# Designing a minibinder against an acyl carrier protein

The target is an acyl carrier protein from Corynebacterium: MANDTTGISESAKQKLAAAMGGNAAQTSDAKAPESTEERVVSIVEDATGISREEISPKSSLDEDLSVDSLTLVDIAVRLEEEFNVEIEDEAINKIATVGQLVKLVEMRIS

The starting design is a 94-residue minibinder: SEESSEEELEELMKEFYELLRELRRLYHAEVEERYAAAAAAVAEAEDAGEEEKRRRLKQLKRAVRNEWEQKNKEPIEELKQLRREIRELRRELQ

Modelled complex:
């Protein structure tokens, strides 16, 4: 039972949303535990199924993470939702690495 | 009204994710075996070094992906249109 719980990503999302949404208000206000980079990496992990330990800023989306155009669209939409930003098709199509993706998001937030 | 726009956003997002999920399923069903065949063919090329094999595999994978995307260009364009509509509607709800 323990190992197969990793297959219920919907439940994990609900727990994360609750923690950030205020049901666990104590954790959301004093200890912002995830940086922009960590949040981006989590989205890439969820979209690709590749563990975050295998993802670094130098990781190539295409060659290292096997991100196809549909997975790239998925990532872009999730990033737009997570950070409340807009990511144009041309901007996302120019991204080659996870580090570039993080930098793009950081520039849109500011 | 805002309530109507929020309902439209939710419906558009449902349509977007359903289409994305179906296209990803088709991609995996049609592309994975071709990738495996390409990798096997490249691995058997005894006249090529490791770097050349990597280049050949990258080329073949890109060709498979491009062919699949051309075959499915209409639903892919629909996906992009849904994404634009979602983006515009989120702006209005800000």
């Amino acid at each position: 039972m323990a190992n197969d719980t990793t297959g219920i990503s919907e439940s994990a999302k609900q727990k994360l949303a609750a923690a950030m949404g205020g049901n666990a208000a104590q954790t959301s206000d004093a200890k912002a535990p995830e940086s922009t980079e960590e949040r981006v990496v989590s989205i890439v992990e969820d979209a690709t199924g590749i563990s975050r330990e295998e993802i670094s800023p130098k990781s190539s989306l295409d060659e290292d993470l096997s991100v196809d155009s549909l997975t790239l669209v998925d990532i872009a939409v999730r990033l737009e939702e997570e950070f409340n930003v807009e990511i144009e098709d041309e901007a996302i199509n120019k991204i080659a690495t996870v580090g570039q993706l993080v930098k793009l998001v950081e520039m849109r937030i500011s | 009204s805002e309530e109507s726009s929020e309902e439209e956003l939710e419906e558009l997002m449902k349509e977007f994710y359903e289409l994305l999920r179906e296209l990803r399923r088709l991609y995996h069903a049609e592309v994975e075996e071709r990738y495996a065949a390409a990798a096997a063919a490249v691995a058997e090329a005894e006249d090529a070094g490791e770097e050349e094999k990597r280049r050949r595999l990258k080329q073949l994978k890109r060709a498979v992906r491009n062919e699949w995307e051309q075959k499915n260009k209409e639903p892919i364009e629909e996906l992009k249109q849904l994404r634009r509509e979602i983006r515009e509607l989120r702006r209005e709800l800000q």

The binder lays two helices across a hydrophobic patch formed by the target's Leu70, Val73 and Val77. Acidic target residues surround it, including Asp62, Asp68, Asp74, Glu80, Glu81, Glu86 and Asp89.

Every structure and change in binding described here comes from computer modelling, not measurement. Each mutant is built on and compared with the best design so far, called the template.

## F16L + R24H

Binder Phe16 rests on target Val73 and Val77, while Arg24 forms a salt bridge with target Asp74. What happens when both shrink?

Prediction: The pair is predicted to be neutral, and the template stays. Leu16 keeps only the Val77 contact, and His24 lies against target Leu70, Thr71 and Asp74. This packing may offset the lost bridge.

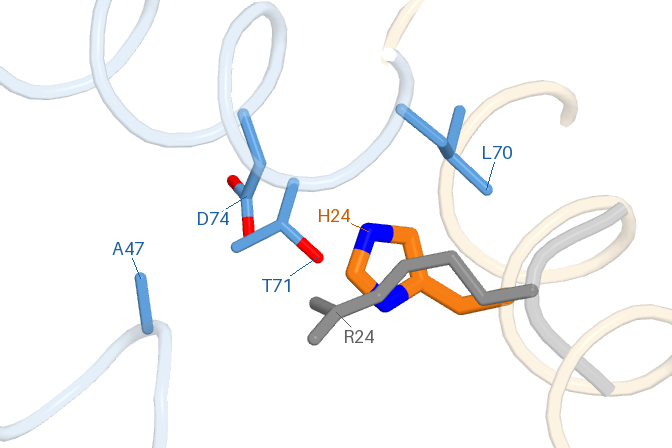
R24H near target Ala47, Leu70, Thr71 and Asp74, with the old side chain gray, the new one orange and target residues blue. Only one of the repeated predictions is pictured each time, with dashes for its possible hydrogen bonds; only those that persist from model to model count as bonds in the text.

## F16E + L79Q + R87Y

Binder Phe16 covers the target's two valines, Leu79 grazes target Leu70 and Val73, and Arg87 pairs with target Glu80. How do these replacements fare?

Prediction: They are expected to reduce affinity sharply, and no reliable bound arrangement emerges. Burying a charge on the valines is probably costly, though the other changes may contribute.

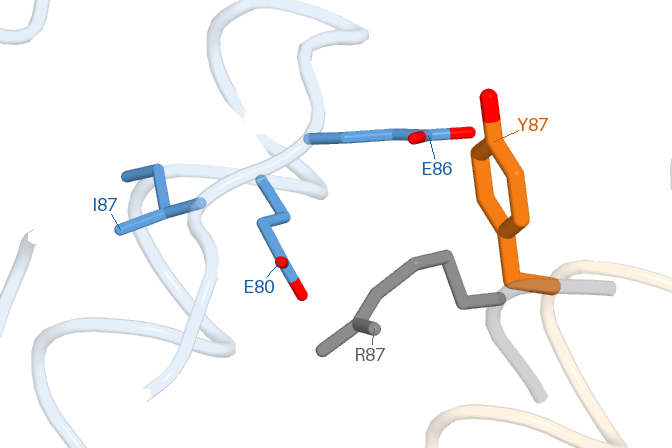
R87Y overlaid on the template's pose, near target Glu80, Glu86 and Ile87.

## K61Q + R83A

Binder Lys61 has no steady partner. Arg83 touches target Val77 and forms salt bridges with target Glu80 and Asp89. What follows from removing both charges?

Prediction: A large predicted gain makes this the new template. Gln61 remains free, and Ala83 only brushes the target's valines. Binder Met13 now packs against target Val77, and Leu79 against target Val73, so losing a bulky side chain may let the helices settle onto the patch.

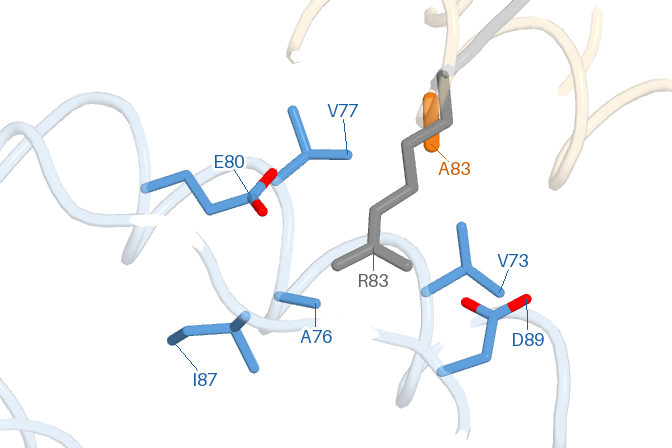
R83A near target Val73, Val77, Glu80 and Asp89.

## Y17F + L23F + E69K

In the template, binder Tyr17 hydrogen-bonds to target Asp74, Leu23 touches target Leu70, and Glu69 hydrogen-bonds to target Ser69. What do two phenylalanines and a charge reversal do?

Prediction: The combination is predicted to be strongly deleterious, leaving no dependable pose. Crowding by Phe23 or lost hydrogen bonds could be responsible, but the effects cannot be separated.

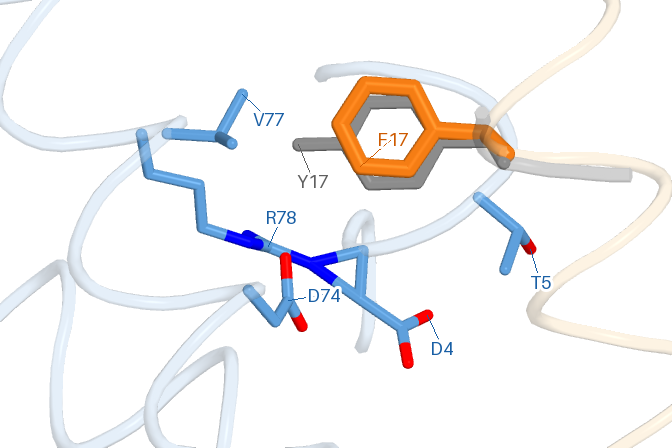
Y17F overlaid on the template's pose, near target Asp74, Val77 and Arg78.

## E69S + L79F

Binder Glu69 bonds to target Ser69, and Leu79 sits on target Val73. What comes of shortening one and enlarging the other?

Prediction: The result is a large predicted loss. The new serine scarcely reaches the target. Phe79 touches target Leu70 and Val73, but binder Leu20 loses its contact with Leu70, suggesting that the ring disturbs neighbouring packing.

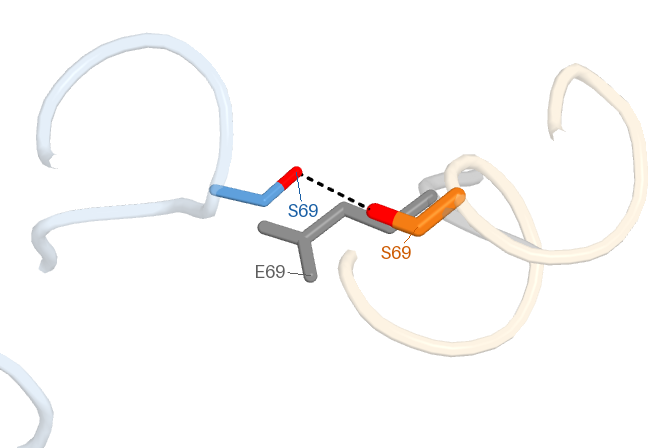
E69S beside target Ser69, with the old binder overlaid on the new pose.

## L20F + L79H + A83L

Binder Leu20 lies against target Leu70 and Asp74, Leu79 meets target Val73, and Ala83 skims the valines. How does the patch respond to these side chains?

Prediction: Affinity is expected to fall steeply, and the model finds no convincing complex. Added bulk at 20 and 83, with a polar ring at 79, may prevent a close fit.

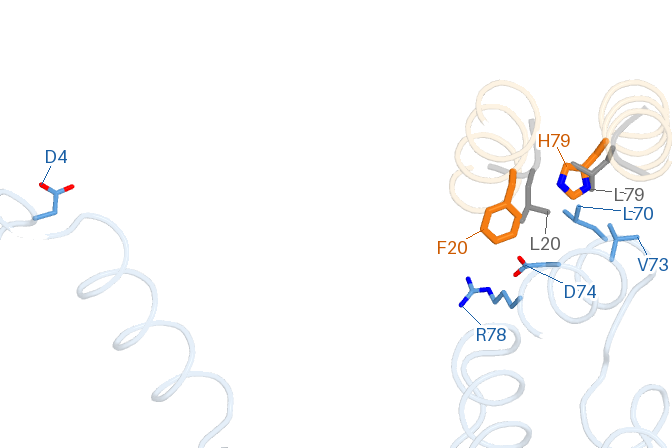
L20F and L79H near target Leu70, Val73 and Asp74.

## M13R + R24Q + Y27R

Binder Met13 touches target Val77, Arg24 engages target Thr71 and Asp74, and Tyr27 just reaches target Asp68. What does redistributing the positive charge do?

Prediction: It is expected to enhance affinity, and this mutant becomes the template. Arg13 pairs with target Glu81, while Arg27 pairs with target Asp68 and hydrogen-bonds to Thr71. Two new salt bridges on the acidic rim plausibly outweigh the one Gln24 gives up.

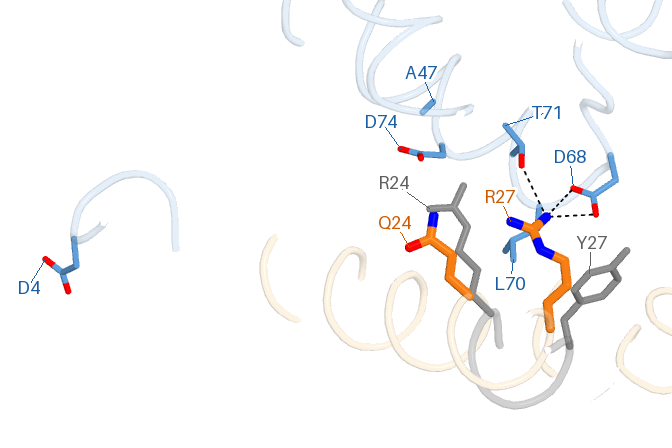
R24Q and Y27R near target Asp68, Leu70, Thr71 and Asp74.

## R62K + E69D + R91W

Binder Arg62 and Arg91 pair with target Asp62 and Glu86 respectively, and Glu69 contacts target Ser69. Do two conservative changes and a tryptophan shift the balance?

Prediction: They are predicted to be harmless, but are not kept. Lys62 preserves its salt bridge, Asp69 hydrogen-bonds to target Ser69, and Trp91 lies against target Glu86. The bridge from 91 appears dispensable.

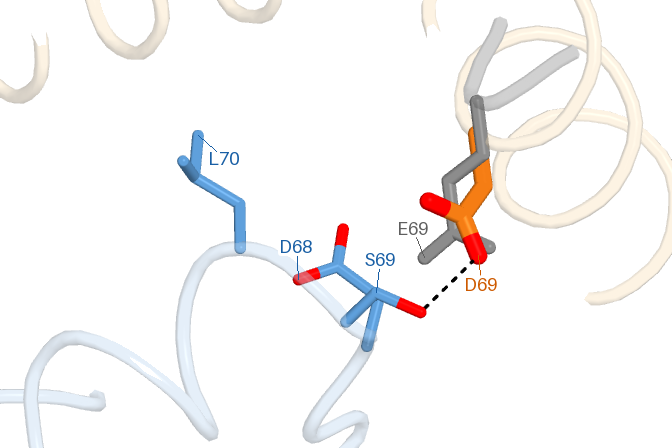
E69D near target Asp68, Ser69 and Leu70.

## R27S + A83I + R84Y

Binder Arg27 engages target Asp68 and Thr71, Ala83 grazes target Val77, and Arg84 pairs with target Asp89. What does trading these charges and enlarging 83 bring?

Prediction: The trade is predicted to be very harmful. Ile83 packs on target Val77, but Ser27 makes only glancing contact and Tyr84 has no steady partner. Losing two salt bridges is a likely cost, and bulk at 83 may add to it.

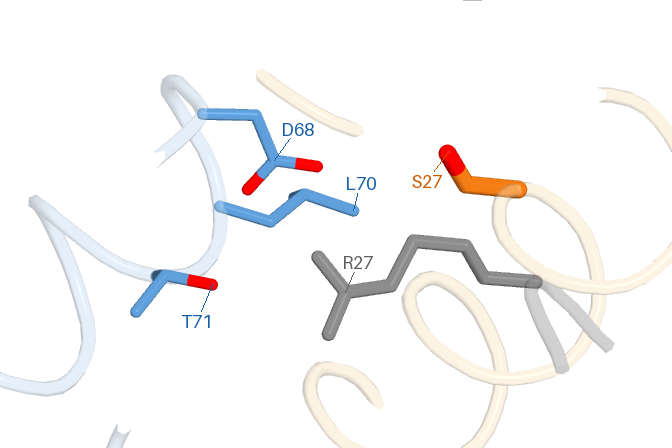
R27S near target Asp68, Leu70 and Thr71.

## R27Q + E69D

Binder Arg27 bridges to target Asp68, and Glu69 bonds to the backbone of target Ser69. What if each becomes shorter but stays polar?

Prediction: Little change in affinity is expected, so the template stands. Gln27 hydrogen-bonds to target Asp68 and touches Leu70, while Asp69 bonds to target Ser69. A long, neutral hydrogen-bond donor seems able to stand in for arginine.

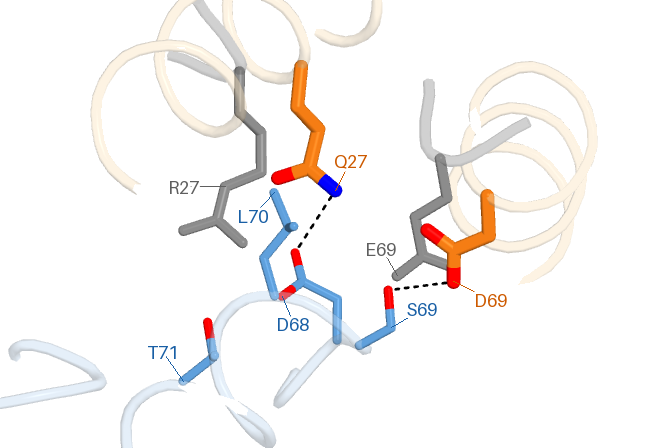
R27Q and E69D near target Asp68, Ser69, Leu70 and Thr71.

## F16V + L23M + L79M

Binder Phe16 spans target Val73 and Val77, Leu23 meets target Leu70, and Leu79 meets target Val73. How does a different hydrophobic set compare?

Prediction: A large loss is predicted. Met23 still contacts target Leu70, but Val16 misses target Val73 and Met79 hardly touches it. Thinner coverage of that valine is a plausible cause, suggesting that shape matters as well as hydrophobicity.

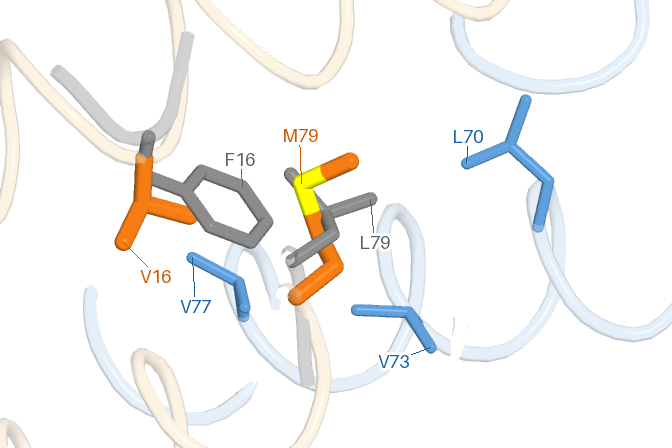
F16V and L79M near target Leu70, Val73 and Val77.

## S4A + Q24K + K80W

Binder Ser4 has no steady target contact, Gln24 brushes target Leu70 and Asp74, and Lys80 rests on target Val73. What follows from moving a positive charge and adding a large ring?

Prediction: The set is predicted to be beneficial and becomes the template. Trp80 packs against target Leu72, Val73, Asp89 and Ile92 and hydrogen-bonds to target Ser69. Lys24 pairs with target Asp74 and bonds to the backbone of target Ala47, while Ala4 stays free. Wider hydrophobic coverage and the restored bridge may both help.

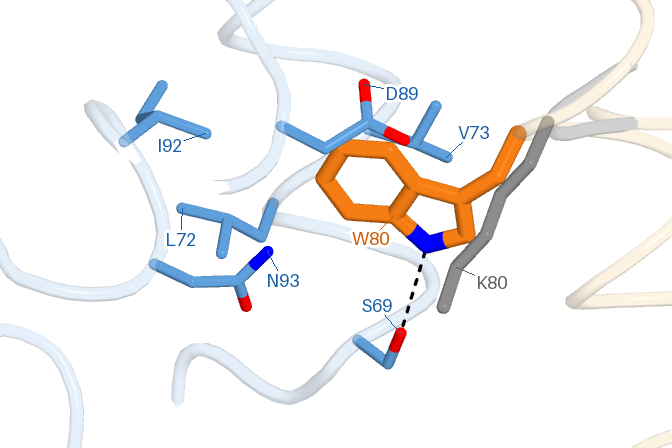
K80W near target Ser69, Leu72, Val73, Asp89 and Ile92.

## Y17F + R62S + E69A

Binder Tyr17 now hydrogen-bonds to target Glu81, Arg62 pairs with target Asp62, and Glu69 bonds to target Ser69. What does trimming all three do?

Prediction: The predicted effect is neutral, and the template is retained. Phe17 packs on target Val77, Ser62 hydrogen-bonds to target Asp62, and Ala69 touches target Asp68. This tolerance casts suspicion on L23F or E69K, and on L79F, in the earlier losses, although the template has since changed.

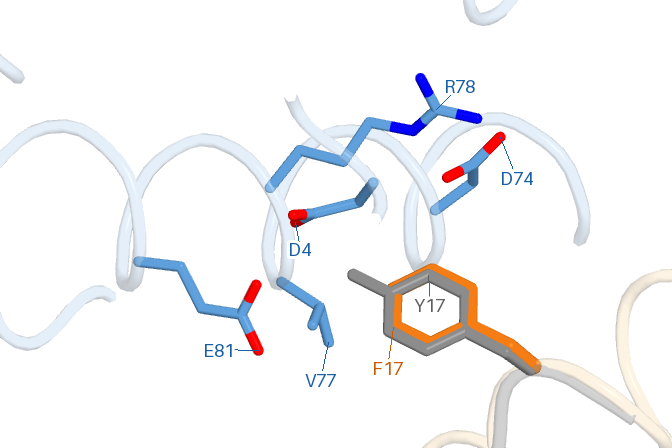
Y17F near target Asp74, Val77, Arg78 and Glu81.

## K14R + E15R + E33G

Binder Lys14, Glu15 and Glu33 lack steady target contacts. Does a more positive binder fare differently against this acidic target?

Prediction: Affinity is expected to stay about the same, and the changes are dropped. None of the new residues finds a partner, so charge probably needs to be close to an acidic side chain to help.

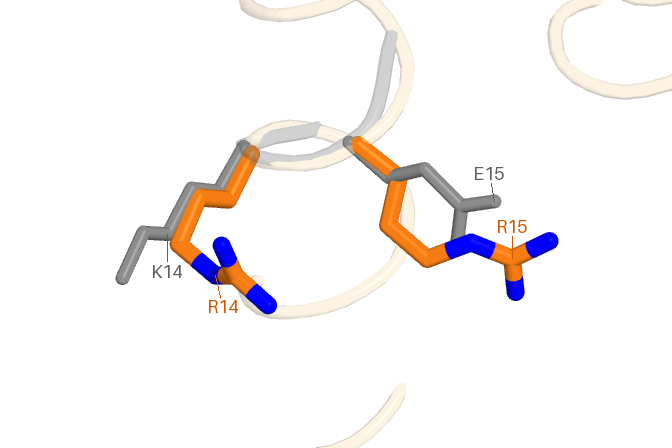
K14R and E15R, with no target residue near enough to be drawn.

## K24R + R27A + R56E

Binder Lys24 engages target Ala47, Leu70 and Asp74, and Arg27 engages target Asp68, Leu70 and Thr71. Arg56 has no steady partner. How does this exchange fare?

Prediction: It is expected to reduce affinity. Arg24 keeps the bridge to target Asp74 and bonds to Thr71, but neither Ala27 nor Glu56 holds a contact. Leaving target Asp68 without its partner at 27 is the likeliest cause, though it is not isolated.

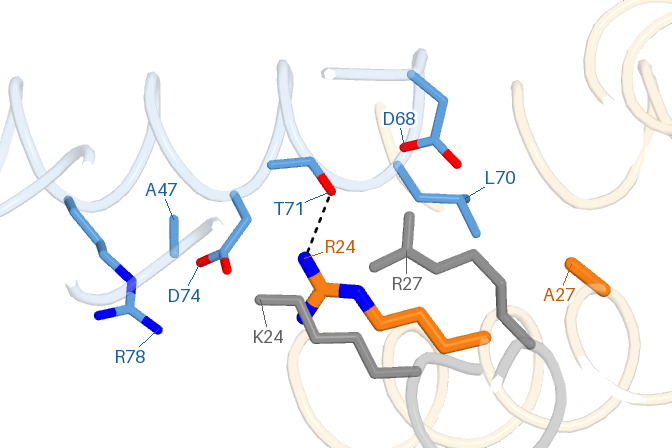
K24R and R27A near target Ala47, Asp68, Thr71 and Asp74.

## E10M + L20V

Binder Glu10 makes no steady contact, while Leu20 sits against target Leu70 and Asp74. What do methionine and valine do here?

Prediction: The pair is predicted to be harmless, and the template is unchanged. Met10 stays free and Val20 keeps both contacts, so a slightly smaller aliphatic residue apparently suffices.

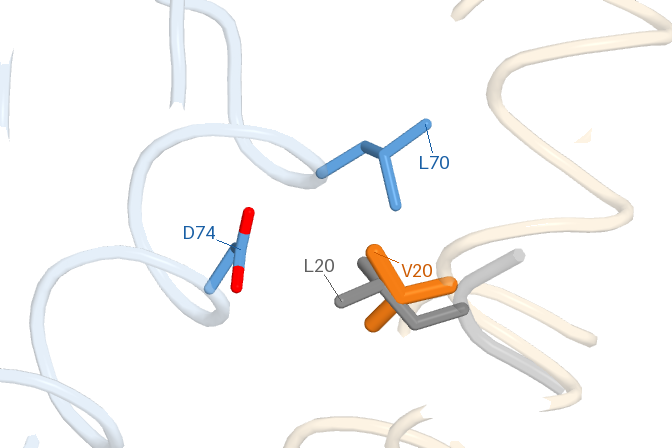
L20V beside target Leu70 and Asp74.

## Y17N + R62D + W80V

Binder Tyr17 bonds to target Glu81, Arg62 pairs with target Asp62, and Trp80 covers target Leu72, Val73 and Ile92. What happens with smaller residues and a reversed charge?

Prediction: This mutant is a predicted loss. Asn17 has no steady partner, the new aspartate faces target Asp62, and Val80 only grazes target Val73 and Asp89. Repulsion and lost packing probably both contribute.

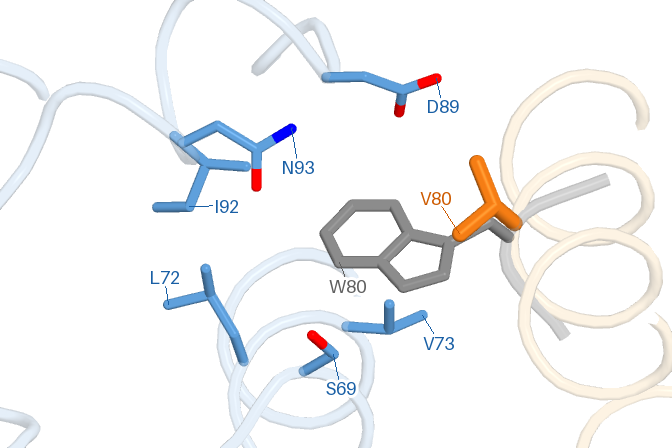
W80V near target Leu72, Val73, Asp89 and Ile92.

## What this target wants from a binder

The best design is the template formed by S4A + Q24K + K80W: SEEASEEELEELRKEFYELLRELKRLRHAEVEERYAAAAAAVAEAEDAGEEEKRRRLKQLQRAVRNEWEQKNKEPIEELWQLAREIRELRRELQ

Relative to the start, it carries S4A + M13R + R24K + Y27R + K61Q + K80W + R83A. Its modelled interface is confident, and its predicted binding is much improved.

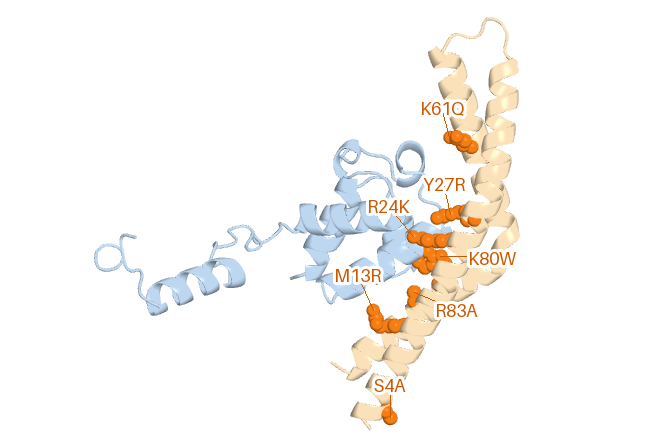
The final complex, with the target pale blue, the binder pale orange and side chains that differ from the start as orange spheres.

The predictions favor a close-fitting hydrophobic centre. Binder Phe16, Leu20, Leu23, Trp68, Ile76 and Leu79 cover target Leu70, Val73 and Val77, and Trp80 extends the contact to target Leu72 and Ile92. Leucine at 16 and valine at 20 appear tolerable. Keep leucine at 79 and alanine at 83: every mutant replacing either is a large predicted loss, though always alongside other changes.

Around that centre, the predictions favor long, basic side chains that reach the acidic rim. Binder Arg13 meets target Glu81, Lys24 meets Asp74, Arg27 meets Asp68, and Arg84 and Arg87 meet Asp89 and Glu80. Glutamine can serve at 27, while binder positions 17, 62, 69 and 91 allow some variation.

The modelling argues against polar groups or extra bulk in the tight centre, short side chains at 27 or 80, and an acid facing target Asp62. Adding positive charge away from the interface brings no predicted benefit.